# Reading a minibinder interface, substitution by substitution

The target is a hepatic lectin-like protein from the mayfly Neocloeon triangulifer, possibly one domain of it.

Target sequence: MERVEKYLNEMFNKLIEKQIDQVLEKDTEMEEKRRNDRGKLDALANIAERHIQVTESTLLECNLARSSNLTELSNGKNYSFHQTRANWTFASEFCSKKGLNLATITDENDAQVVAAEGRRIYNDGWWVSARNVEREFQWLDGSVLELDSPLWRDGTDKTKDCVYIYNYSNGKLRSRACNENLPFICELPSECY

Starting binder sequence: NKNGKISFKDREYLMEIKLKLDKKQLSLIKRLLAVPEDSPESIKIKAQIIATFMQIEEVRKML

The two are predicted to dock like this:
Amino acid sequence: MERVEKYLNEMFNKLIEKQIDQVLEKDTEMEEKRRNDRGKLDALANIAERHIQVTESTLLECNLARSSNLTELSNGKNYSFHQTRANWTFASEFCSKKGLNLATITDENDAQVVAAEGRRIYNDGWWVSARNVEREFQWLDGSVLELDSPLWRDGTDKTKDCVYIYNYSNGKLRSRACNENLPFICELPSECY
Amino acid sequence: NKNGKISFKDREYLMEIKLKLDKKQLSLIKRLLAVPEDSPESIKIKAQIIATFMQIEEVRKML
């Protein structure tokens, strides 16, 4: 009985430390809060509350997103194509209000598949989620679109801040001023699959 | 994000299960805070917290 209790307490303490360490991310101020047993339990309760909030939000947003008329393409991803011409910010907010994101193009297969469908619907450039933020092109998922990425169309003027896709030989990215109007592509977020 | 093995309906179901487990975990932690630190009740609650973490991890792996 005492040996089992000691083992359970050791497992519990390891589990608490693991959960707290996953949250801290080198934040030294948070490290001081977890030093006593009451502080550790309070921190664990806060983590659990955050998990509830994130799970509820994700469940609600993914259900909203799936209520859209989505088209699954051969890359296994789901999109909605919007011919309404809008600036990049409006397009991004439009997708977000539906629980979707402006599309992210992760590789050449995504580019080919998405650009082909865009051209089939309407032969134009289509807004995607990449935008220049402080001299770095970033997708809405936080990943970086490198300046030397093969996804770029050769000769693209990267001094423009917003990114669109067009069906240039298997789909390529170009940049344009964010206030210009283009059709746009919403994508089902990865957490909803 | 599991590669191609789970339907949207199954994912919604697993997310609902995860939500129930997260709520159970919070309730268990609050109960642990409310009992004496070395009591038999505290040991039972710690065992339930460990089991619930294991269930949450299993659901997470499916998502």
């Amino acid at each position: 009985m005492e040996r089992v209790e000691k083992y359970l307490n050791e497992m519990f303490n390891k589990l608490i430390e693991k959960q707290i360490d996953q949250v801290l991310e080198k934040d030294t101020e948070m490290e001081e809060k977890r030093r006593n047993d009451r502080g550790k339990l309070d921190a664990l309760a806060n983590i659990a509350e955050r998990h509830i909030q994130v799970t509820e939000s994700t469940l609600l947003e993914c259900n909203l997103a799936r209520s859209s008329n989505l088209t699954e393409l051969s890359n296994g991803k789901n999109y909605s194509f919007h011919q309404t011409r809008a600036n990049w910010t409006f397009a991004s907010e439009f997708c977000s209000k539906k629980g979707l994101n402006l599309a992210t193009i992760t590789d050449e297969n995504d580019a080919q598949v998405v650009a082909a469908e865009g051209r089939r619907i309407y032969n134009d450039g289509w807004w995607v989620s990449a935008r220049n933020v402080e001299r770095e092109f970033q997708w809405l998922d936080g990943s970086v679109l490198e300046l030397d990425s093969p996804l770029w169309r050769d000769g693209t003027d990267k001094t423009k801040d917003c990114v669109y896709i067009y069906n240039y030989s298997n789909g390529k990215l170009r940049s344009r001023a964010c206030n210009e109007n283009l059709p746009f592509i919403c994508e089902l977020p990865s957490e909803c699959y | 994000n599991k590669n191609g093995k789970i339907s949207f309906k199954d994912r919604e179901y697993l997310m609902e299960i995860k939500l129930k487990l997260d709520k159970k975990q919070l309730s268990l932690i609050k109960r642990l805070l409310a009992v004496p630190e070395d009591s038999p009740e505290s040991i039972k609650i710690k065992a339930q917290i460990i089991a619930t973490f294991m269930q949450i991890e299993e659901v997470r792996k499916m998502l």

The starting design is a 63-residue minibinder with two helices against the target. Its first helix runs along a target helix, from Leu41 through Ile52 and Thr55 to Arg66, and its N-terminal end lies beside the target's Cys192 and Tyr193. Its second helix meets target residues from Glu5 to Gln19. All structures and effects on binding here are computed by a model, not measured.

Each round makes substitutions in the binder and compares the result with the parent, the best design so far.

## Round 1: N1S + R11F

Binder Asn1 grazes target Tyr193. Binder Arg11 rests against target Cys192 and Tyr193 and hydrogen-bonds to the backbone of Glu191 and Tyr193, but lies near the like charge of Arg66.

The pair is predicted to boost binding and becomes the parent. Ser1 remains a marginal contact, while Phe11 sits against target Cys62, Cys192 and Tyr193. Replacing a repelled charge with a nonpolar ring probably outweighs the lost hydrogen bonds, though neither substitution is tested alone.

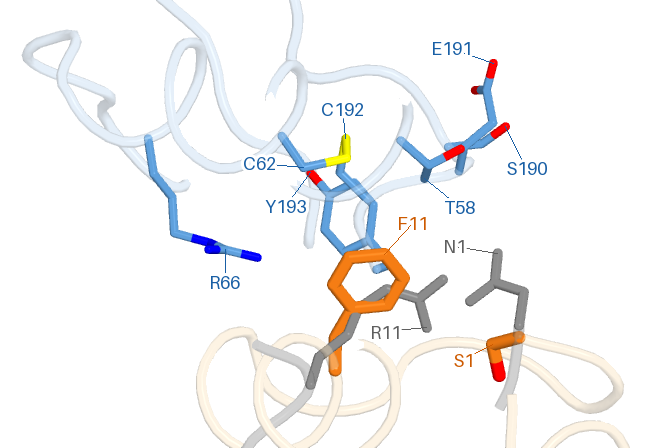
R11F + N1S near target Cys62, Arg66, Cys192 and Tyr193, with old side chains gray, new ones orange and target residues blue. Throughout, dashed lines are the polar contacts of just the one model drawn; only those that persist from model to model count as bonds in the text.

## Round 2: L19A + I29T

Both sites are in the first helix. Binder Leu19 lies against target Ile52, Thr55 and Glu56, and binder Ile29 against Leu44 and Ala45.

Predicted binding diminishes sharply, and the parent stays. The model cannot place this variant reliably. Both substitutions remove nonpolar surface from the interface, so either could be responsible.

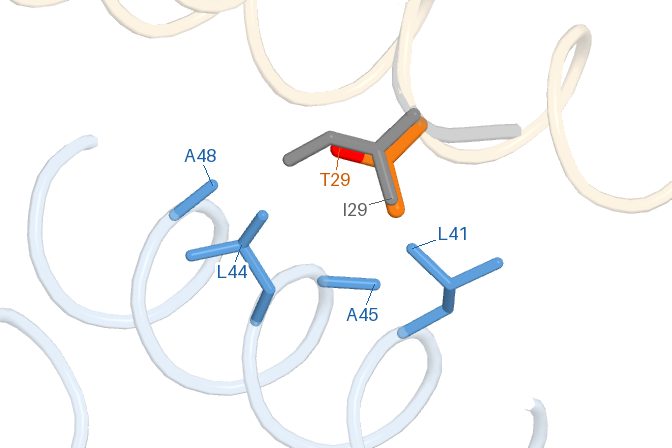
I29T, overlaid on the earlier design's pose, beside target Leu41, Leu44, Ala45 and Ala48.

## Round 3: F8P + A47L

Binder Phe8 contacts target Arg66, Asn78, Leu188 and Tyr193. Binder Ala47, in the second helix, touches target Leu8.

Predicted binding is essentially unchanged, so neither is kept. Pro8 retains these neighbors except Asn78, Leu47 still meets Leu8, and binder Glu12 gains a salt bridge to target Arg66. Proline may be tolerated because position 8 is near the start of the helix, where its missing backbone NH matters little.

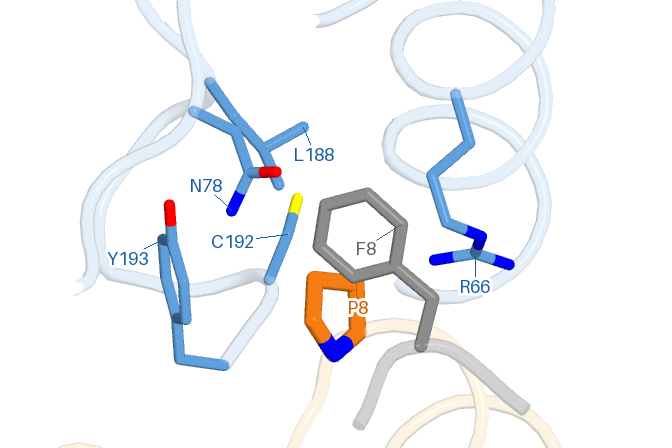
F8P near target Arg66, Asn78, Leu188 and Tyr193.

## Round 4: F11M + K23V

Binder Phe11 sits against target Cys62, Cys192 and Tyr193. Binder Lys23 leans on target Ile52 and forms a salt bridge with Glu56.

This combination is predicted to diminish binding greatly and is dropped. No trustworthy pose emerges. Methionine lacks the flat ring, while valine cannot form the salt bridge and favors helices less; both losses may contribute.

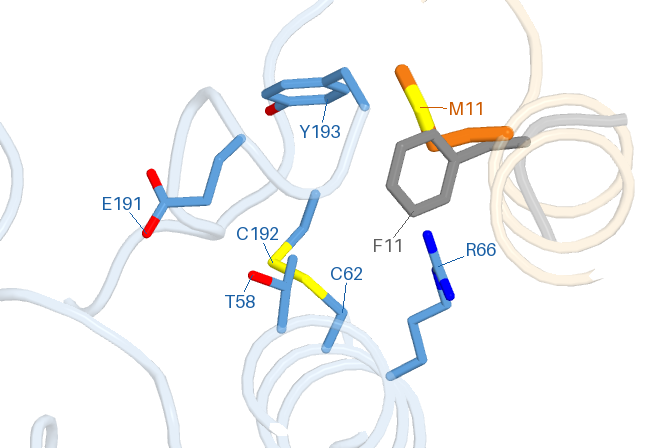
F11M near target Cys62, Cys192 and Tyr193.

## Round 5: K5D

Binder Lys5, in the N-terminal loop, only brushes target Gly76.

The charge reversal is predicted to diminish binding, and Lys5 stays. Asp5 makes no persistent target contact, and distant binder Phe53 loses touch with target Gln19. These contacts do not readily explain the decline.

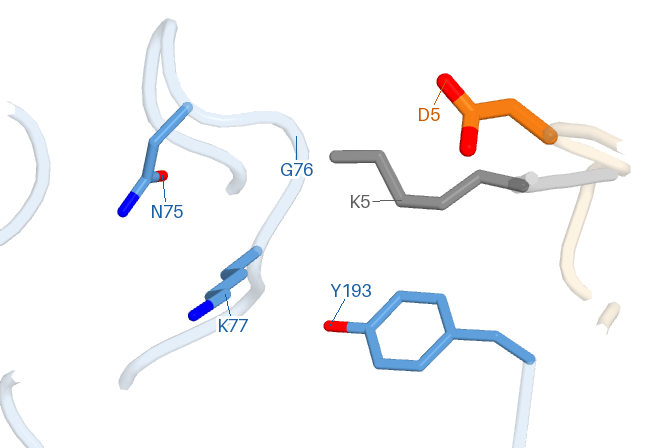
K5D near target Asn75, Gly76, Lys77 and Tyr193.

## Round 6: I6L + I29K

Binder Ile6, in the same loop, rests on target Tyr193. Binder Ile29 covers target Leu44 and Ala45.

The prediction is for greatly diminished binding, so the parent is retained. The variant's placement is uncertain. Leucine is a conservative replacement, making the charged lysine against a nonpolar patch the likelier cause. Threonine at position 29 also accompanied a large decline.

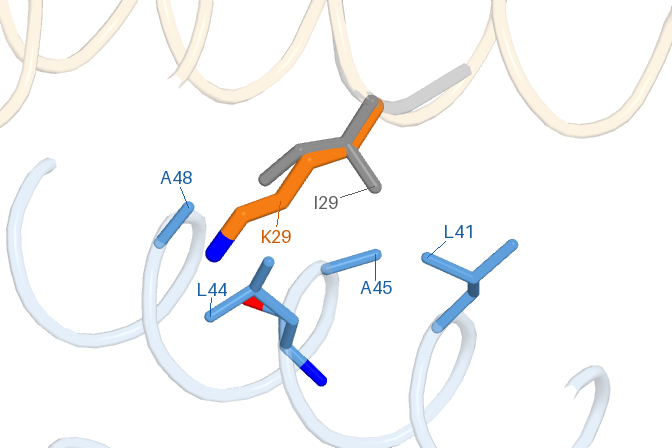
I29K, overlaid on the earlier design's pose, beside target Leu41, Leu44, Ala45 and Ala48.

## Round 7: K5V + K46F

Binder Lys5 has only its glancing contact with target Gly76. Binder Lys46 hydrogen-bonds to target Asn9 and lies along Phe12.

Together they are predicted to diminish binding severely, and both are discarded. The model finds no dependable arrangement. Phenylalanine cannot keep the bond to Asn9 and may crowd Phe12, but round 5 shows that changing Lys5 can itself be costly.

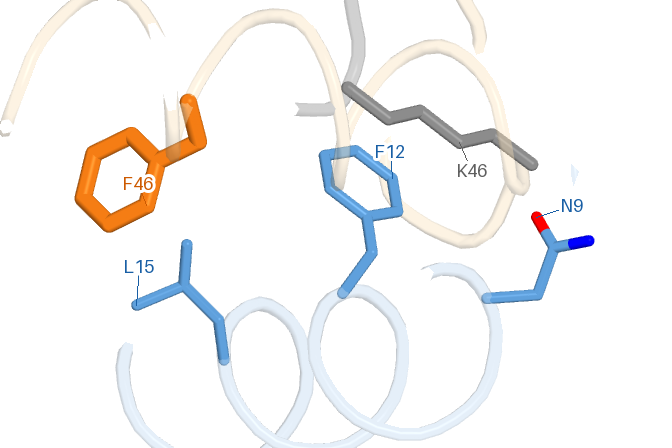
K46F, overlaid on the earlier design's pose, beside target Asn9, Phe12 and Leu15.

## Round 8: I6L + D22Q

Binder Ile6 touches target Tyr193. Binder Asp22 contacts target His51 and Ile52 and hydrogen-bonds to Thr55.

A boost in binding is predicted, and both substitutions enter the parent. Leu6 stays on Tyr193. Gln22 keeps His51 and the bond to Thr55 but leaves Ile52, while binder Met15 and Lys18 lose their contacts with Thr55.

The contacts offer no clear explanation. Glutamine may help because it is neutral and suits a helix better than aspartate, though the credit cannot be divided. Leu6's presence here strengthens the suspicion against I29K in round 6.

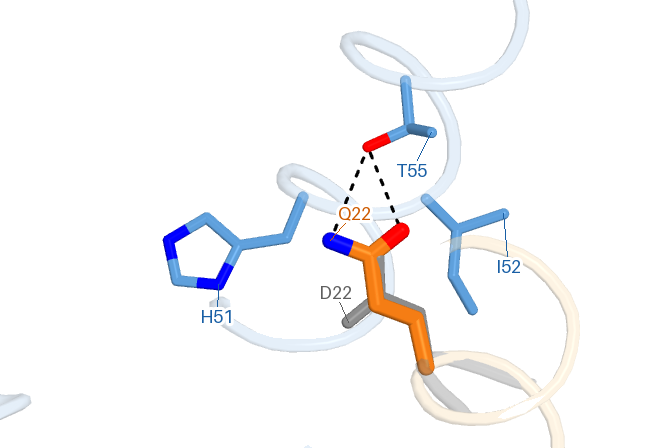
D22Q beside target His51, Ile52 and Thr55.

## Round 9: S1N + L33K

Binder Ser1 lightly touches target Tyr193. Binder Leu33 lies against target Leu41, with a backbone hydrogen bond to Arg38.

The model predicts no appreciable change in binding, and the parent stands. Asn1 rests on Tyr193 and forms a backbone-to-backbone hydrogen bond with it. Lys33 keeps Leu41 and trades the Arg38 bond for a salt bridge with Asp42. Added contacts need not improve a design.

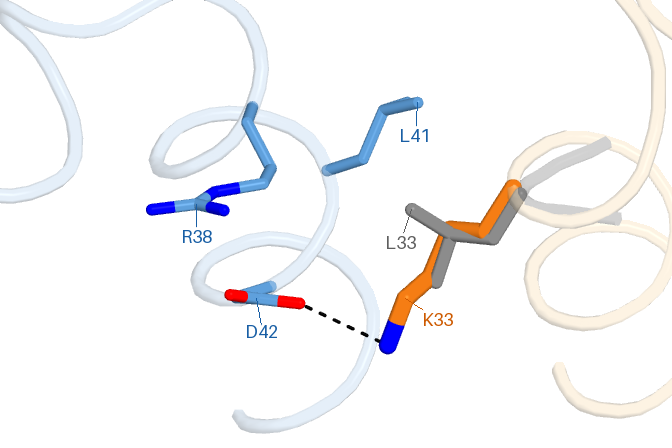
L33K beside target Arg38, Leu41 and Asp42.

## Round 10: E16Q

Binder Glu16, in the first helix, just reaches target Leu59.

Predicted binding holds level, so Glu16 remains. Gln16 settles more closely against Leu59. The charge at this position appears to matter little in this parent.

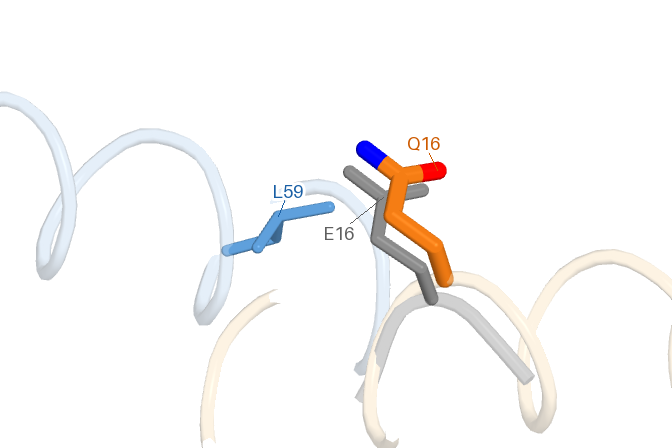
E16Q beside target Leu59.

## Round 11: L19Q + Q25R

Binder Leu19 fits against target Ile52, Thr55 and Glu56. Binder Gln25 skims target Ala48.

These substitutions are predicted to diminish binding markedly and are not retained. No reliable complex is obtained. A polar amide in place of the well-packed leucine is the likelier culprit, consistent with round 2, although Leu19 is never changed alone.

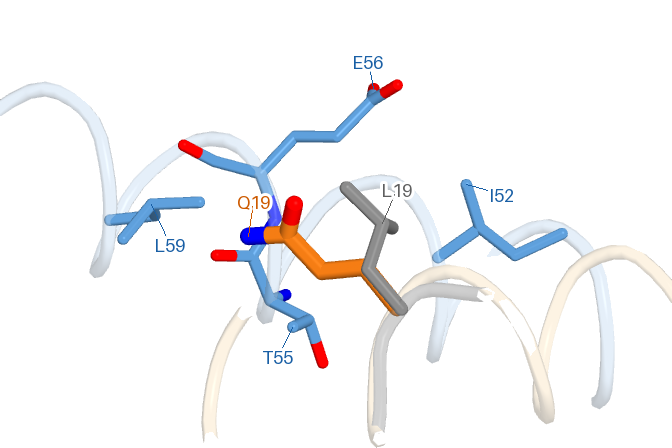
L19Q, overlaid on the earlier design's pose, beside target Ile52, Thr55, Glu56 and Leu59.

## Round 12: F8M + E16Q

In the current parent, binder Phe8 leans on target Arg66, and binder Glu16 grazes Leu59.

Binding is predicted to stay much the same, and neither is adopted. Met8 reaches target Arg66, Asn78 and Leu188, while Gln16 remains marginal. Since E16Q alone was neutral, a flexible nonpolar chain seems able to stand in for the ring here.

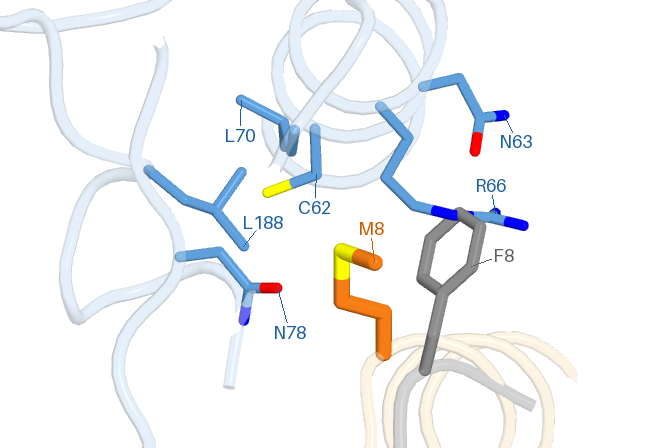
F8M near target Arg66, Leu70, Asn78 and Leu188.

## Round 13: E12M

Binder Glu12, in the first helix, makes only faint contact with target Leu59 and Asn63.

This single substitution is predicted to boost binding and joins the parent. Met12 nestles among target Leu59, Cys62, Asn63 and Arg66. Binder Phe8 gains target Ala65, Leu70 and Cys192, although binder Phe11 loses Cys62 and Ala47 loses Leu8.

Methionine probably fills a partly nonpolar surface that a carboxylate used poorly, and may help seat Phe8. With no accompanying substitution, the gain belongs to position 12.

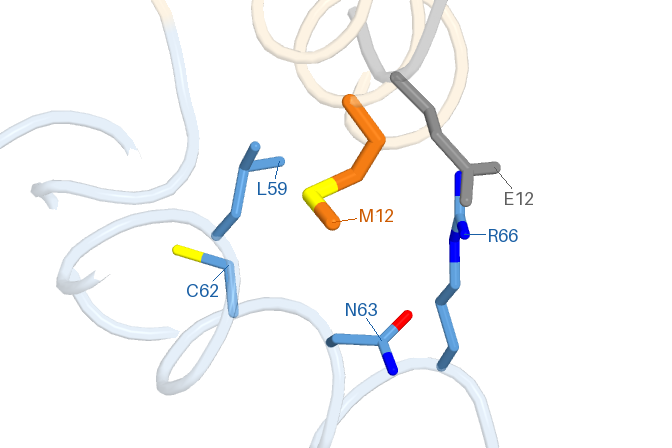
E12M among target Leu59, Cys62, Asn63 and Arg66.

## Round 14: F8A + L32P

Binder Phe8 is now surrounded by target Cys62, Ala65, Arg66, Leu70, Leu188 and Cys192. Binder Leu32 touches target Phe12 and Leu41.

Predicted binding diminishes steeply, leaving the parent in place. The model gives no convincing pose. Alanine would leave a gap, but position 8 has tolerated other replacements. Proline at 32 is at least as suspect, since it shrinks a nonpolar contact and probably disrupts the helix.

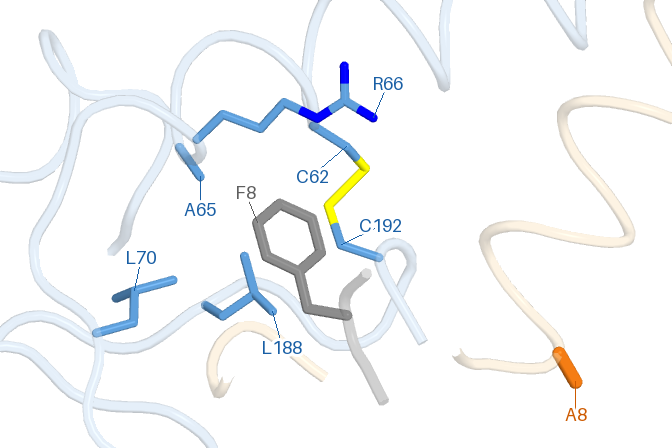
F8A, overlaid on the earlier design's pose, near target Cys62, Arg66, Leu70, Leu188 and Cys192.

## Round 15: K23E + K30E

Binder Lys23 touches target Ile52 and pairs with Glu56. Binder Lys30 forms a salt bridge with target Glu49.

The double reversal is predicted to diminish binding drastically and is set aside. Its position on the target is unresolved. The likely reason is that both attractive pairs become repulsive ones.

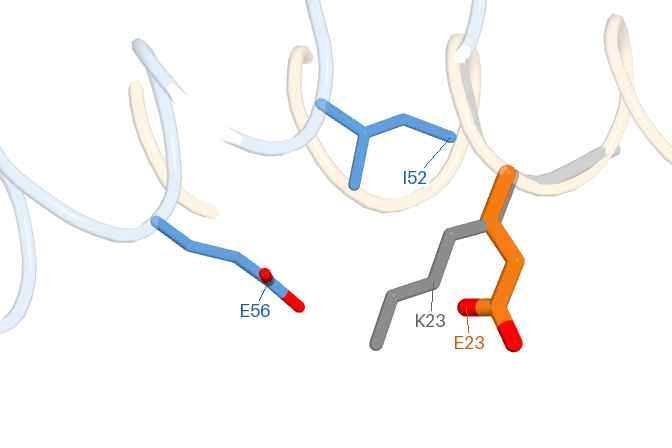
K23E, overlaid on the earlier design's pose, beside target Ile52 and Glu56.

## Round 16: F8Y + F53H

Binder Phe8 occupies the site around target Cys62, Arg66, Leu70 and Leu188. Binder Phe53 rests against target Leu15 and Gln19.

No notable shift in binding is predicted, so both phenylalanines stay. Tyr8 hydrogen-bonds to the backbone of Cys62 and Arg66 and keeps Leu70 and Leu188, while His53 has no lasting target contact. A gain may offset a loss, or both effects may be small.

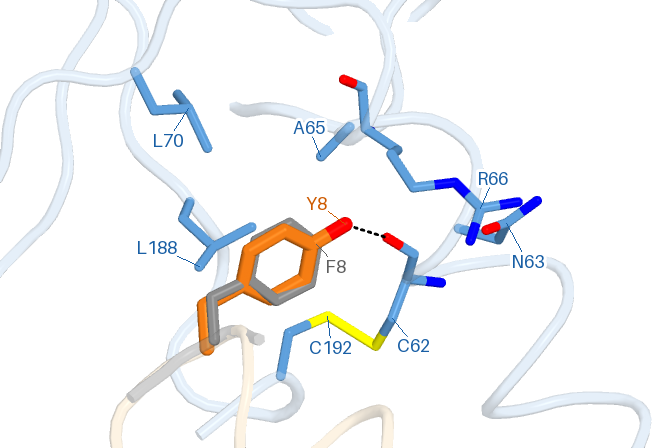
F8Y near target Cys62, Arg66, Leu70 and Leu188.

## Round 17: L63F

Binder Leu63, the C-terminal residue, has no consistent contact with the target.

The variant matches the parent in predicted binding and is not carried forward. Phe63 also stays clear of the target, which probably explains the lack of effect despite small contact gains elsewhere.

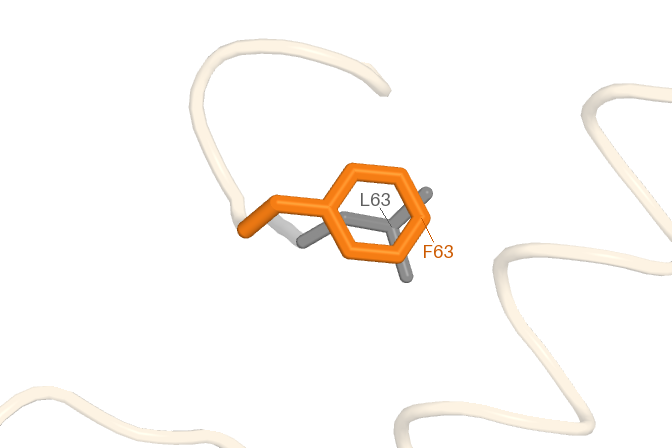
L63F, with no target residue close enough to be drawn.

## Round 18: L33K

Binder Leu33 contacts target Leu41 and hydrogen-bonds through its backbone to Arg38.

Predicted binding is again about the same, and Leu33 stays. As in round 9, Lys33 keeps Leu41, loses the Arg38 bond and pairs with Asp42. Its aliphatic stem probably replaces some of leucine's packing, making the exchange roughly even.

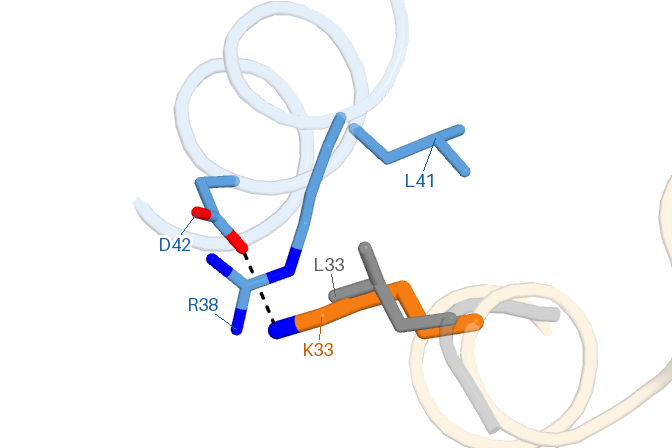
L33K beside target Arg38, Leu41 and Asp42.

## The final design

The best design is the parent from round 13. It carries N1S + I6L + R11F + E12M + D22Q and is predicted to bind far better than the start, with a confidently modelled interface.

Final sequence: SKNGKLSFKDFMYLMEIKLKLQKKQLSLIKRLLAVPEDSPESIKIKAQIIATFMQIEEVRKML

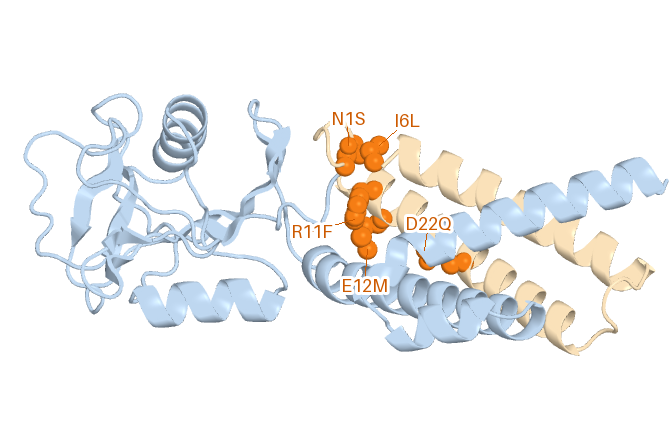
The final complex, with the target pale blue, the binder pale orange and side chains that differ from the start as orange spheres.

## What this target wants

The predictions favor nonpolar binder side chains around target Leu59, Cys62, Cys192 and Tyr193. Methionine at binder position 12 has the clearest support, followed by phenylalanine at 11. Position 8 packs extensively as phenylalanine but appears adaptable.

Along the first helix, they favor keeping binder Leu19, Ile29 and Leu32 against nonpolar target surface, and Lys23 and Lys30 opposite target Glu56 and Glu49, though this evidence comes from paired substitutions. Glutamine suits binder position 22, bonding to target Thr55. Binder Met15 and Leu26 also line the interface, and Lys46, Ile49 and Ile50 cover target Phe12; of these, only Lys46 was varied.

The predictions disfavor small or polar replacements at binder positions 19 and 29, proline at 32, acids at 23 and 30, and aspartate at 5. The substitutions tried at 16, 33 and 63 make little predicted difference.